# Side-chain swaps in an antibody against a dioxygenase ferredoxin

The target was the ferredoxin subunit of 3-phenylpropionate/trans-cinnamate dioxygenase from Pseudomonadota.

Target sequence: MAEDFHRVARLSDIADDEPLGVDLNGRQIALFRIDGEIHATDNICPHQYALLSDGYVEDGCVECPLHQARFDIRSGAVLCGPTDRALTVHAVRIDEGDVLVAIRA

Starting antibody Fv, numbered sequentially along each chain: VH: QVQLVQSGAEVKKPGASVKVSCKASGYTFTDYSIEWVRQAPRQGLEWMGEIGPKHDFKRLNQKFKDRVTMTRDTSTSTVYMELSSLRSEDTAVYYCARKSDGSALDYWGQGTLVTVSS VL: DIVMTQTPLSLSVTPGQPASISCRSSQSVAEYLDIIYLYWYLHKPGQPPQLLIYEASKRYSGVPDRFSGSGSGTDFTLKISRVEAEDVGVYYCMQSTLSSATFGGGTKVEIK

Modelled complex:
């Protein structure tokens, strides 16, 4: 199936290790710049009702602000903490300085 | 055996500040956030805010945004809530509560009565 | 802000009879990954509040099975199948958003 990409931010709005939260049609999305690449995930932590954009980024991982759950930003894999629910990751394209995201169904 | 033990009752004058402590035991202190809830006389429960288990994460009820400060001391497993510029309507019992893995307030302190009177 | 409205404001119940408490929110209560952020607490005089129900319908550890929660969206219910003397107190629903939390106004349950 062709994915439906939507513009969510400017590339310049996303600093290294400083996640940016955006709302795409009611879906809370977190944007991360990791090693020069932009990655997109759900912004709601699968363990606690909290935004990962308020969390802490180190070495390509994000830590939930409410608990020590950590997730690999590229894959969504759980790295440690009290949850085994993976973080949903979304497809990203960059088009002339715009960040586009296609929601993974 | 999870316990939250709060500091004792306080009597304050309008315009003063109060700092209530909440000492935790029986669990890994840095794994759980603490929320603050108060109850004024003949009123229901009112949520005041939340302080995260580490770093500077906080959620605050906008009603109190300029007057409430929450801090933590990991070495003593204690959370503090300070309410400044006290008014008579701040007379209430103040509770700390731990936020569980299911985001529910599963363990509560015994409450601290703060009375604000001239 | 989300307003949580509880009805009735008070109940006087004969021991052994059922009780039902309604909680209605001004907006749909948050839901993510099948988790509904709606809770029920019991506040007995002289004690701190105690957790009864989380995720709208799940009983907290040690809560008797005569307590049940149900609902979704804006309408939620706590039922007590047979009220006992130890169930007396004020019952509160609570919802959580990403930035705040709101309690209902409370429902006092007492024995007739």
């Amino acid at each position: 199936m062709a994915e439906d990409f939507h513009r969510v931010a400017r590339l310049s709005d996303i600093a290294d290790d400083e996640p940016l939260g955006v709302d795409l049609n009611g879906r809370q999305i977190a944007l991360f710049r990791i090693d020069g690449e932009i990655h997109a995930t759900d912004n709601i932590c699968p363990h606690q009702y909290a935004l990962l954009s308020d969390g802490y980024v180190e070495d390509g991982c994000v830590e939930c602000p409410l608990h020590q759950a950590r997730f690999d930003i590229r894959s969504g894999a759980v790295l440690c903490g009290p949850t085994d629910r993976a973080l949903t990751v979304h497809a990203v394209r960059i088009d002339e300085g715009d960040v586009l995201v296609a929601i993974r169904a | 055996q999870v316990q939250l033990v709060q500091s004792g009752a306080e009597v304050k004058k309008p315009g003063a500040s109060v700092k209530v402590s909440c000492k935790a035991s029986g669990y890994t202190f840095t794994d759980y956030s603490i929320e603050w809830v108060r109850q004024a006389p003949r009123q229901g429960l009112e949520w005041m805010g939340e302080i995260g288990p580490k770093h500077d994460f906080k959620r605050l009820n906008q009603k109190f945004k300029d007057r409430v400060t929450m801090t933590r001391d990991t070495s003593t497993s204690t959370v503090y809530m300070e309410l400044s510029s006290l008014r008579s309507e701040d007379t209430a019992v103040y509770y700390c509560a731990r936020k569980s893995d299911g985001s529910a307030l599963d363990y509560w302190g015994q409450g601290t009565l703060v009375t604000v009177s001239s | 802000d989300i307003v949580m409205t509880q009805t009735p404001l008070s109940l006087s119940v004969t021991p052994g009879q059922p009780a039902s408490i309604s909680c209605r929110s001004s907006q749909s209560v948050a839901e993510y990954l099948d988790i509904i952020y709606l809770y029920w607490y019991l506040h007995k005089p002289g004690q701190p509040p105690q957790l009864l129900i989380y995720e709208a319908s799940k009983r907290y550890s040690g809560v008797p099975d005569r307590f049940s929660g149900s609902g979704s969206g804006t309408d939620f219910t706590l039922k007590i199948s047979r009220v006992e003397a130890e169930d007396v107190g004020v019952y509160y629903c609570m919802q959580s958003t990403l930035s705040s939390a709101t309690f209902g106004g409370g429902t006092k349950v007492e024995i007739k």

All structures and effects on binding here were predicted by computer, not measured.

Round 1. Light L33Q and light T97I were assessed together, and the variant was predicted to bind far less strongly than the starting design, which remained the parent. Light Leu33 had rested against target Pro46 and Arg85, while light Thr97 only grazed target Tyr49. The variant could not be placed reliably, and neither swap could be blamed alone.

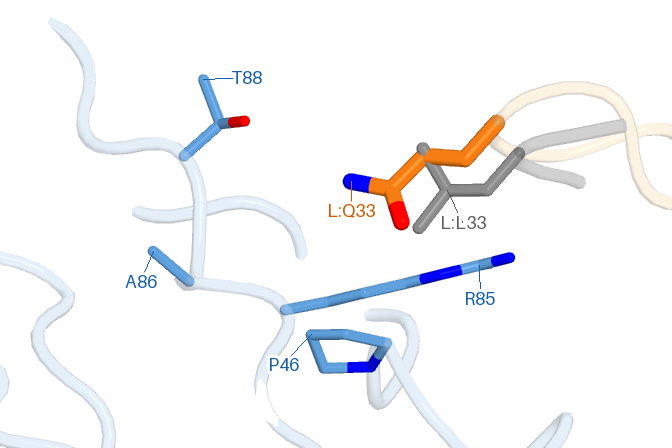
Light L33Q, with the old side chain in gray, the new one in orange and target Pro46, Arg85, Ala86 and Thr88 in blue. Dashes in these pictures mark polar contacts in a single prediction; the text goes by what most predictions agree on, which may be fewer bonds.

Round 2. The variant with light Y32M and light L98I was expected to bind much less tightly than the parent. Light Tyr32 had hydrogen-bonded to target Asp42 and leaned on Ile44, and light Leu98 had covered target Tyr49, Ala50 and Leu51. No dependable pose emerged, so the missing hydroxyl, isoleucine's different branching or both could have been responsible.

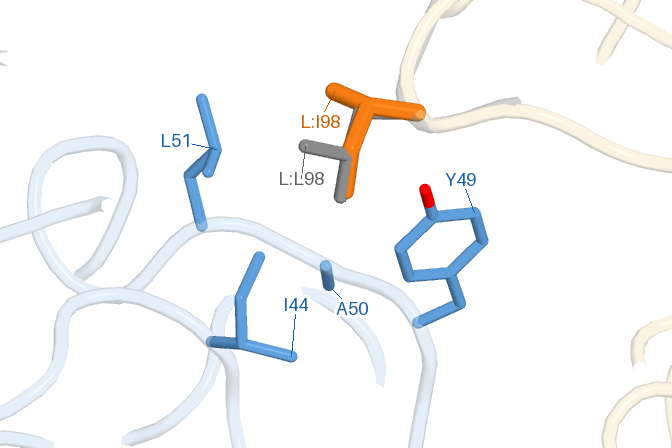
Light L98I beside target Ile44, Tyr49, Ala50 and Leu51.

Round 3. With heavy H55W and light T97W, the antibody lost a great deal of predicted affinity. Heavy His55 had lain against target Tyr56, with light Thr97 at the edge of target Tyr49. Either bulky tryptophan might have crowded the interface, but the modelled complex was too uncertain to tell.

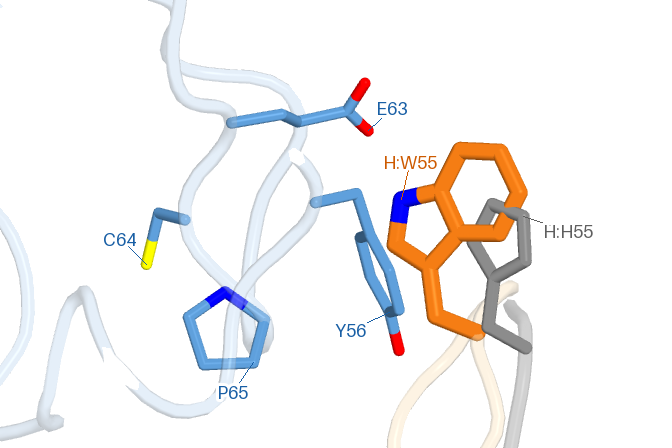
Heavy H55W, overlaid on the parent's pose, near target Tyr56, Glu63, Cys64 and Pro65.

Round 4. After heavy K54Q, the antibody was predicted to bind more loosely. The lysine had formed a salt bridge with target Glu63 and pressed against Gln68. Glutamine, shorter and uncharged, hardly reached either, which probably explained the drop.

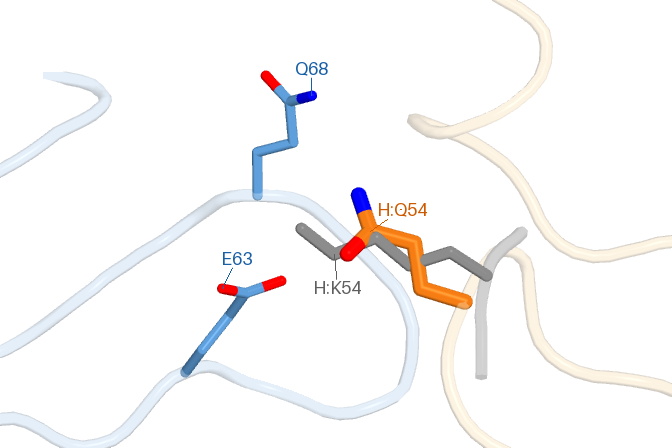
Heavy K54Q with target Glu63 and Gln68.

Round 5. The light Y32R variant was computed to bind far less strongly than the parent. The swap removed the ring that met target Ile44 and the hydroxyl that bonded to Asp42. Arginine can pair with aspartate in principle, but there was no trustworthy pose to show whether it did here.

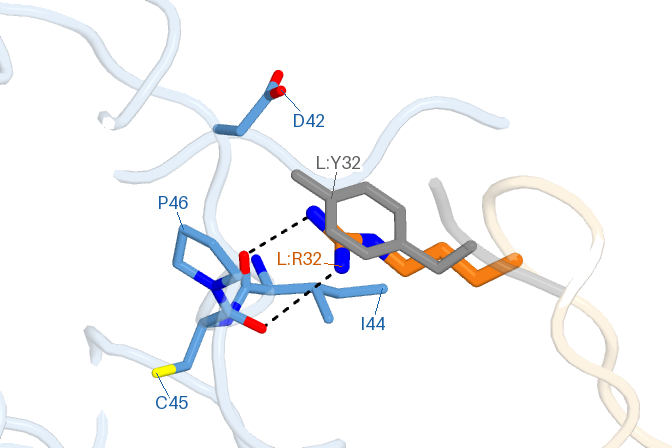
Light Y32R near target Asp42, Ile44, Cys45 and Pro46.

Round 6. The light A30L variant was expected to bind less tightly than the parent. Alanine's methyl group had sat against target Tyr49, perhaps in a space too small for leucine. The variant's placement was too uncertain to confirm that.

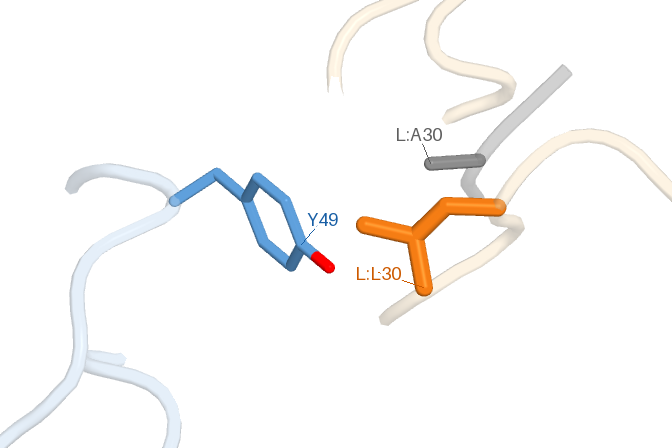
Light A30L next to target Tyr49.

Round 7. With heavy F57W and heavy S103D, the antibody gained predicted affinity and became the new parent. Heavy Trp57 covered target Asp54, Pro65 and Leu66, as phenylalanine had. Heavy Asp103 kept serine's hydrogen bond to target Gln48, settled against Gln48 and Tyr49, and added a hydrogen bond to the Tyr49 backbone. The new contacts were the aspartate's, but a larger ring could also have helped, so the credit could not be divided.

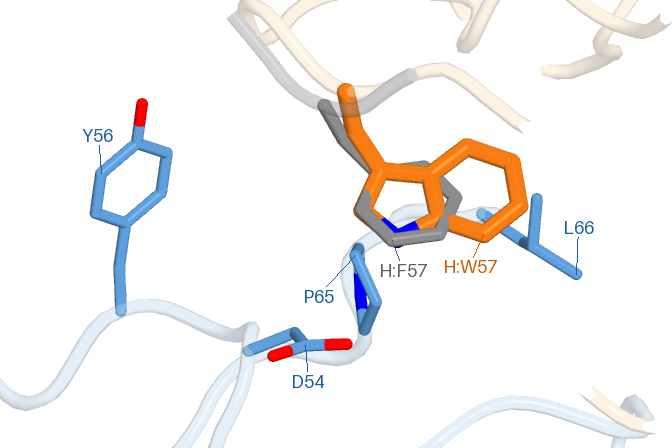
Heavy F57W with target Asp54, Tyr56, Pro65 and Leu66.

Round 8. After light S96I, the antibody was predicted to bind tighter, and the swap was carried forward. Serine had only brushed target Tyr49, whereas isoleucine laid a hydrophobic side chain against it. Heavy Arg59 also gained a hydrogen bond to that tyrosine's backbone. Enclosing the tyrosine more fully was the likely benefit.

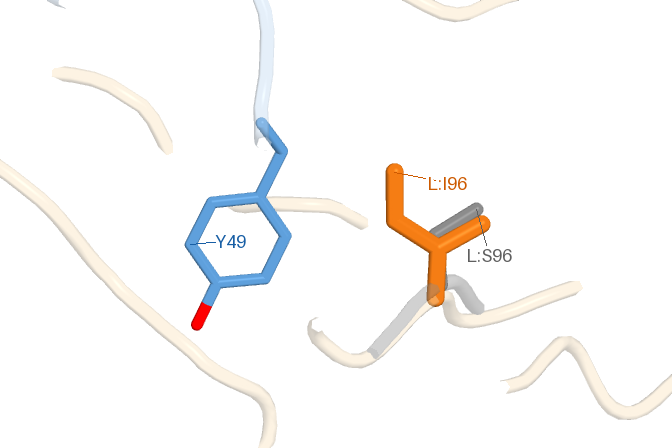
Light S96I next to target Tyr49.

Round 9. When heavy W57Y was assessed, its computed binding was about as strong as the parent's, so tryptophan stayed. Both rings lay on target Pro65 and Leu66, and tyrosine also reached Asp54, which tryptophan did not in this parent's model. The patch seemed to accept either aromatic side chain.

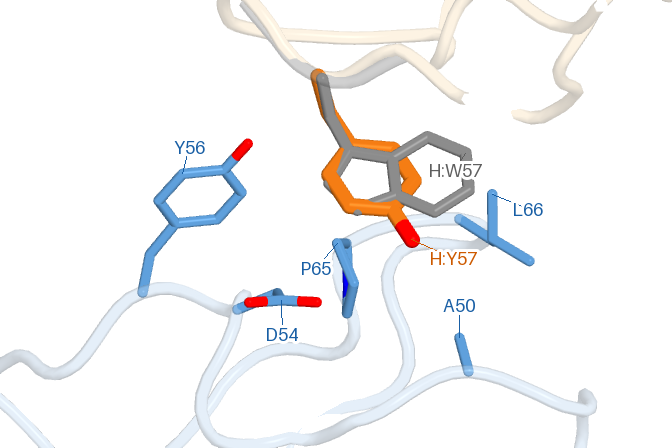
Heavy W57Y among target Ala50, Asp54, Tyr56, Pro65 and Leu66.

Round 10. The heavy P53A variant was expected to bind about as well as the parent and was not kept. Alanine gave up most of proline's contact with target Leu66. New hydrogen bonds from heavy Asp31 to target Gln68 and from heavy Asp101 to target His47 may have made up the difference.

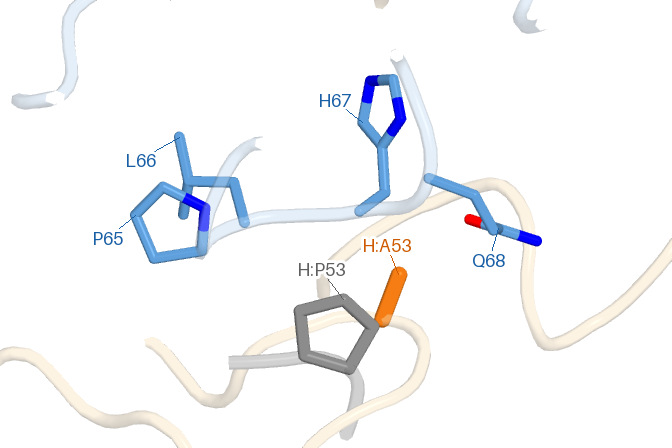
Heavy P53A beside target Pro65, Leu66, His67 and Gln68.

Round 11. Light Y32R, tried again on the current parent, lost predicted affinity. Tyrosine had nestled against target Asp42 and Ile44, hydrogen-bonding to the former and to the latter's backbone. Arginine kept contact with target Ile44, formed a salt bridge with Asp42 and bonded to the Ile44 and Cys45 backbones. These contacts did not explain the loss, though a flexible, charged side chain may have cost more to bury than a rigid ring.

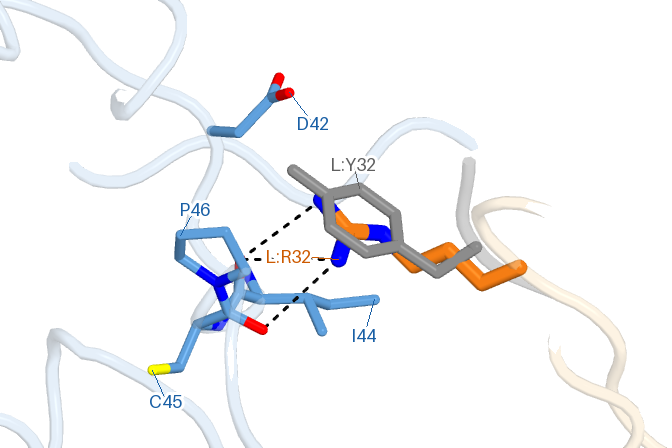
Light Y32R with target Asp42, Ile44, Cys45 and Pro46.

Round 12. After heavy W57F and heavy S100I, the antibody was predicted to bind much as before, leaving the parent unchanged. Phenylalanine retained the contacts with target Pro65 and Leu66 and added Asp54. Heavy position 100 bonded to target Gln48 through its own backbone, which isoleucine did just as serine had. Extra hydrogen bonds from heavy His55 to target Glu63 and from heavy Gly102 to target His47 brought no clear advantage.

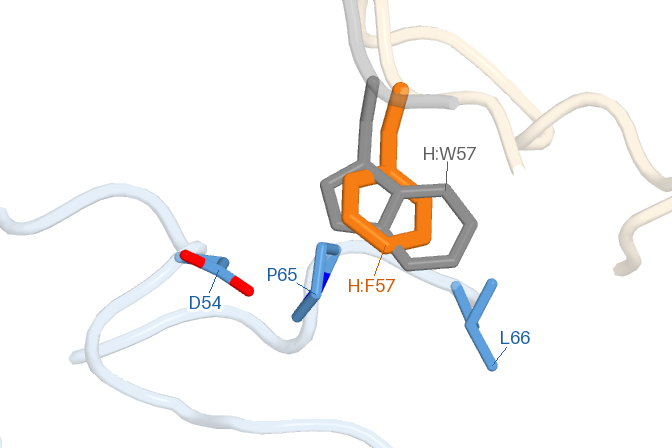
Heavy W57F against target Asp54, Pro65 and Leu66.

Round 13. Assessed as a pair, heavy K54Y and heavy D101L gave about the parent's computed binding strength and were not adopted. Tyrosine replaced the salt bridge to target Glu63 with a hydrogen bond and lay against Glu63 and Gln68, while heavy His55 also bonded to that glutamate. Leucine kept aspartate's contact with target Pro82 but lost His47. Target Glu63 may therefore not need a charged partner, although one swap could have offset the other.

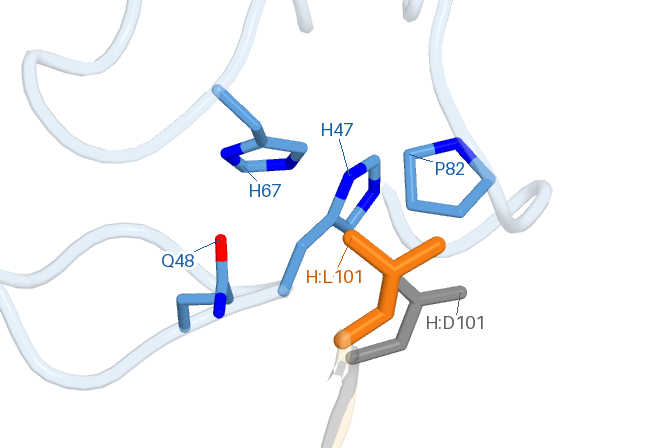
Heavy D101L among target His47, Gln48, His67 and Pro82.

Round 14. The heavy D31N variant was expected to bind about as well as the parent, so aspartate stayed. In the parent it only skimmed target Leu66, His67 and Gln68. Asparagine hydrogen-bonded to target Gln68 and, through its own backbone, to His67. Those bonds may simply have replaced ones made with water.

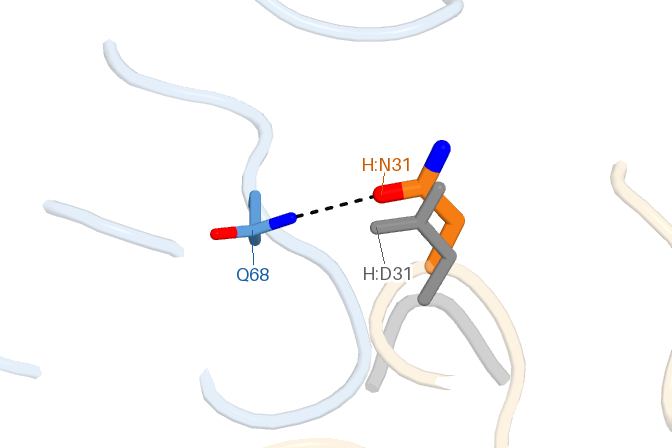
Heavy D31N next to target Gln68.

Round 15. The light Y32I variant lost predicted affinity. Isoleucine still touched target Ile44 but gave up tyrosine's hydrogen bonds to Asp42 and the Ile44 backbone, along with its packing against Asp42. Hydrophobic contact alone appeared insufficient here.

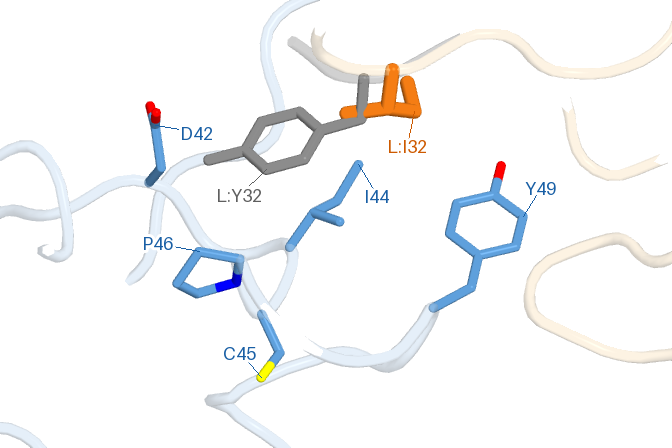
Light Y32I near target Asp42, Ile44, Cys45, Pro46 and Tyr49.

Round 16. After heavy G52A, the antibody was predicted to bind tighter and became the parent. Glycine had scarcely reached target Pro65, whereas alanine rested on Leu66, and heavy Asp31 gained a hydrogen bond to target Gln68. The added methyl group probably filled a small gap and may have steadied the loop.

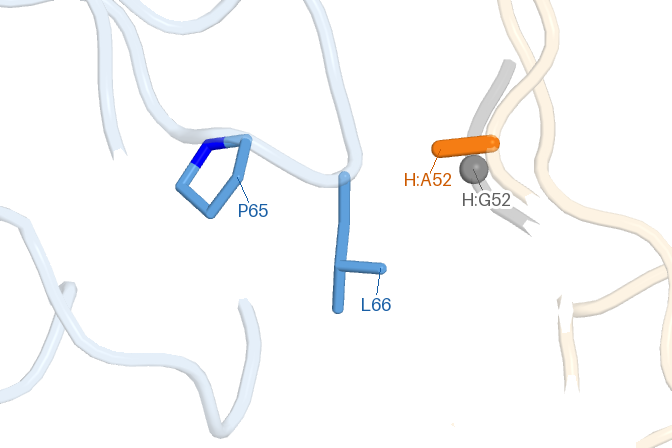
Heavy G52A beside target Pro65 and Leu66.

Round 17. The heavy R59G variant was computed to bind less strongly than the parent. Arginine had hydrogen-bonded to the backbone of target Tyr49, while glycine made no lasting contact. Light Tyr32 also lost its packing against target Pro46, as did light Ile35 against target Arg85. Hydrogen bonds gained elsewhere apparently did not compensate.

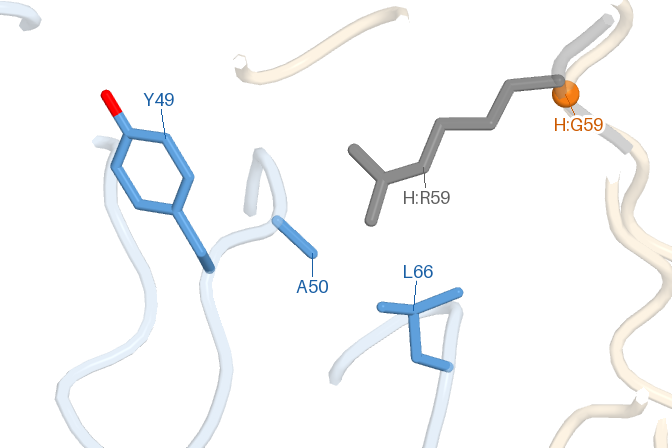
Heavy R59G near target Tyr49, Ala50 and Leu66.

The best design overall came from round 16 and carried heavy G52A, F57W and S103D with light S96I. It was predicted to bind far more strongly than the start, with moderate confidence in the modelled interface.

Final sequence: VH: QVQLVQSGAEVKKPGASVKVSCKASGYTFTDYSIEWVRQAPRQGLEWMGEIAPKHDWKRLNQKFKDRVTMTRDTSTSTVYMELSSLRSEDTAVYYCARKSDGDALDYWGQGTLVTVSS VL: DIVMTQTPLSLSVTPGQPASISCRSSQSVAEYLDIIYLYWYLHKPGQPPQLLIYEASKRYSGVPDRFSGSGSGTDFTLKISRVEAEDVGVYYCMQITLSSATFGGGTKVEIK

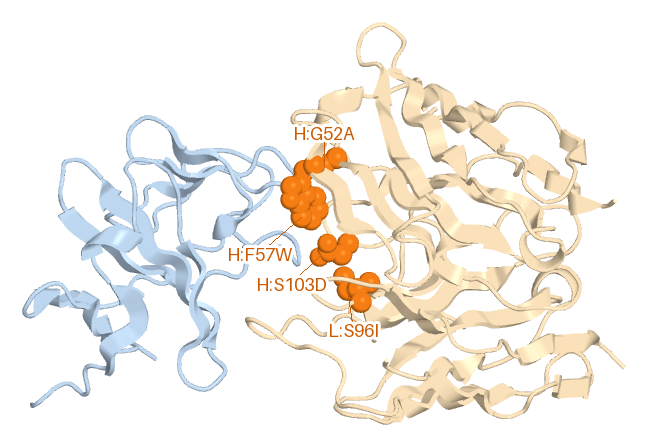
The whole final complex, with the target in pale blue, the antibody in pale orange and the side chains that differ from the start as orange spheres.

What did this target want from a binder? The predictions favored surrounding target Tyr49. Light Ala30, Tyr37, Ile96 and Leu98 supplied nonpolar surface, while heavy Arg59 and Asp103 hydrogen-bonded to its backbone. At target Asp42 and Ile44, they favored light Tyr32, whose combination of ring and hydroxyl neither arginine nor isoleucine matched.

Around target Pro65 and Leu66, they favored alanine over glycine at heavy 52 and accepted several aromatic rings at heavy 57. Target Glu63 appeared to need a side chain at heavy 54 that could reach it, such as lysine or possibly tyrosine. Heavy 31 and 53 tolerated the swaps tried, as did heavy 100 and 101 within paired swaps.

The predictions argued against replacing light Tyr32, enlarging light Ala30 to leucine, shortening heavy Lys54 to glutamine or removing the side chain of heavy Arg59. The paired swaps involving light 33, 97 and 98 and heavy 55 were also disfavored, though none of those positions was tested alone.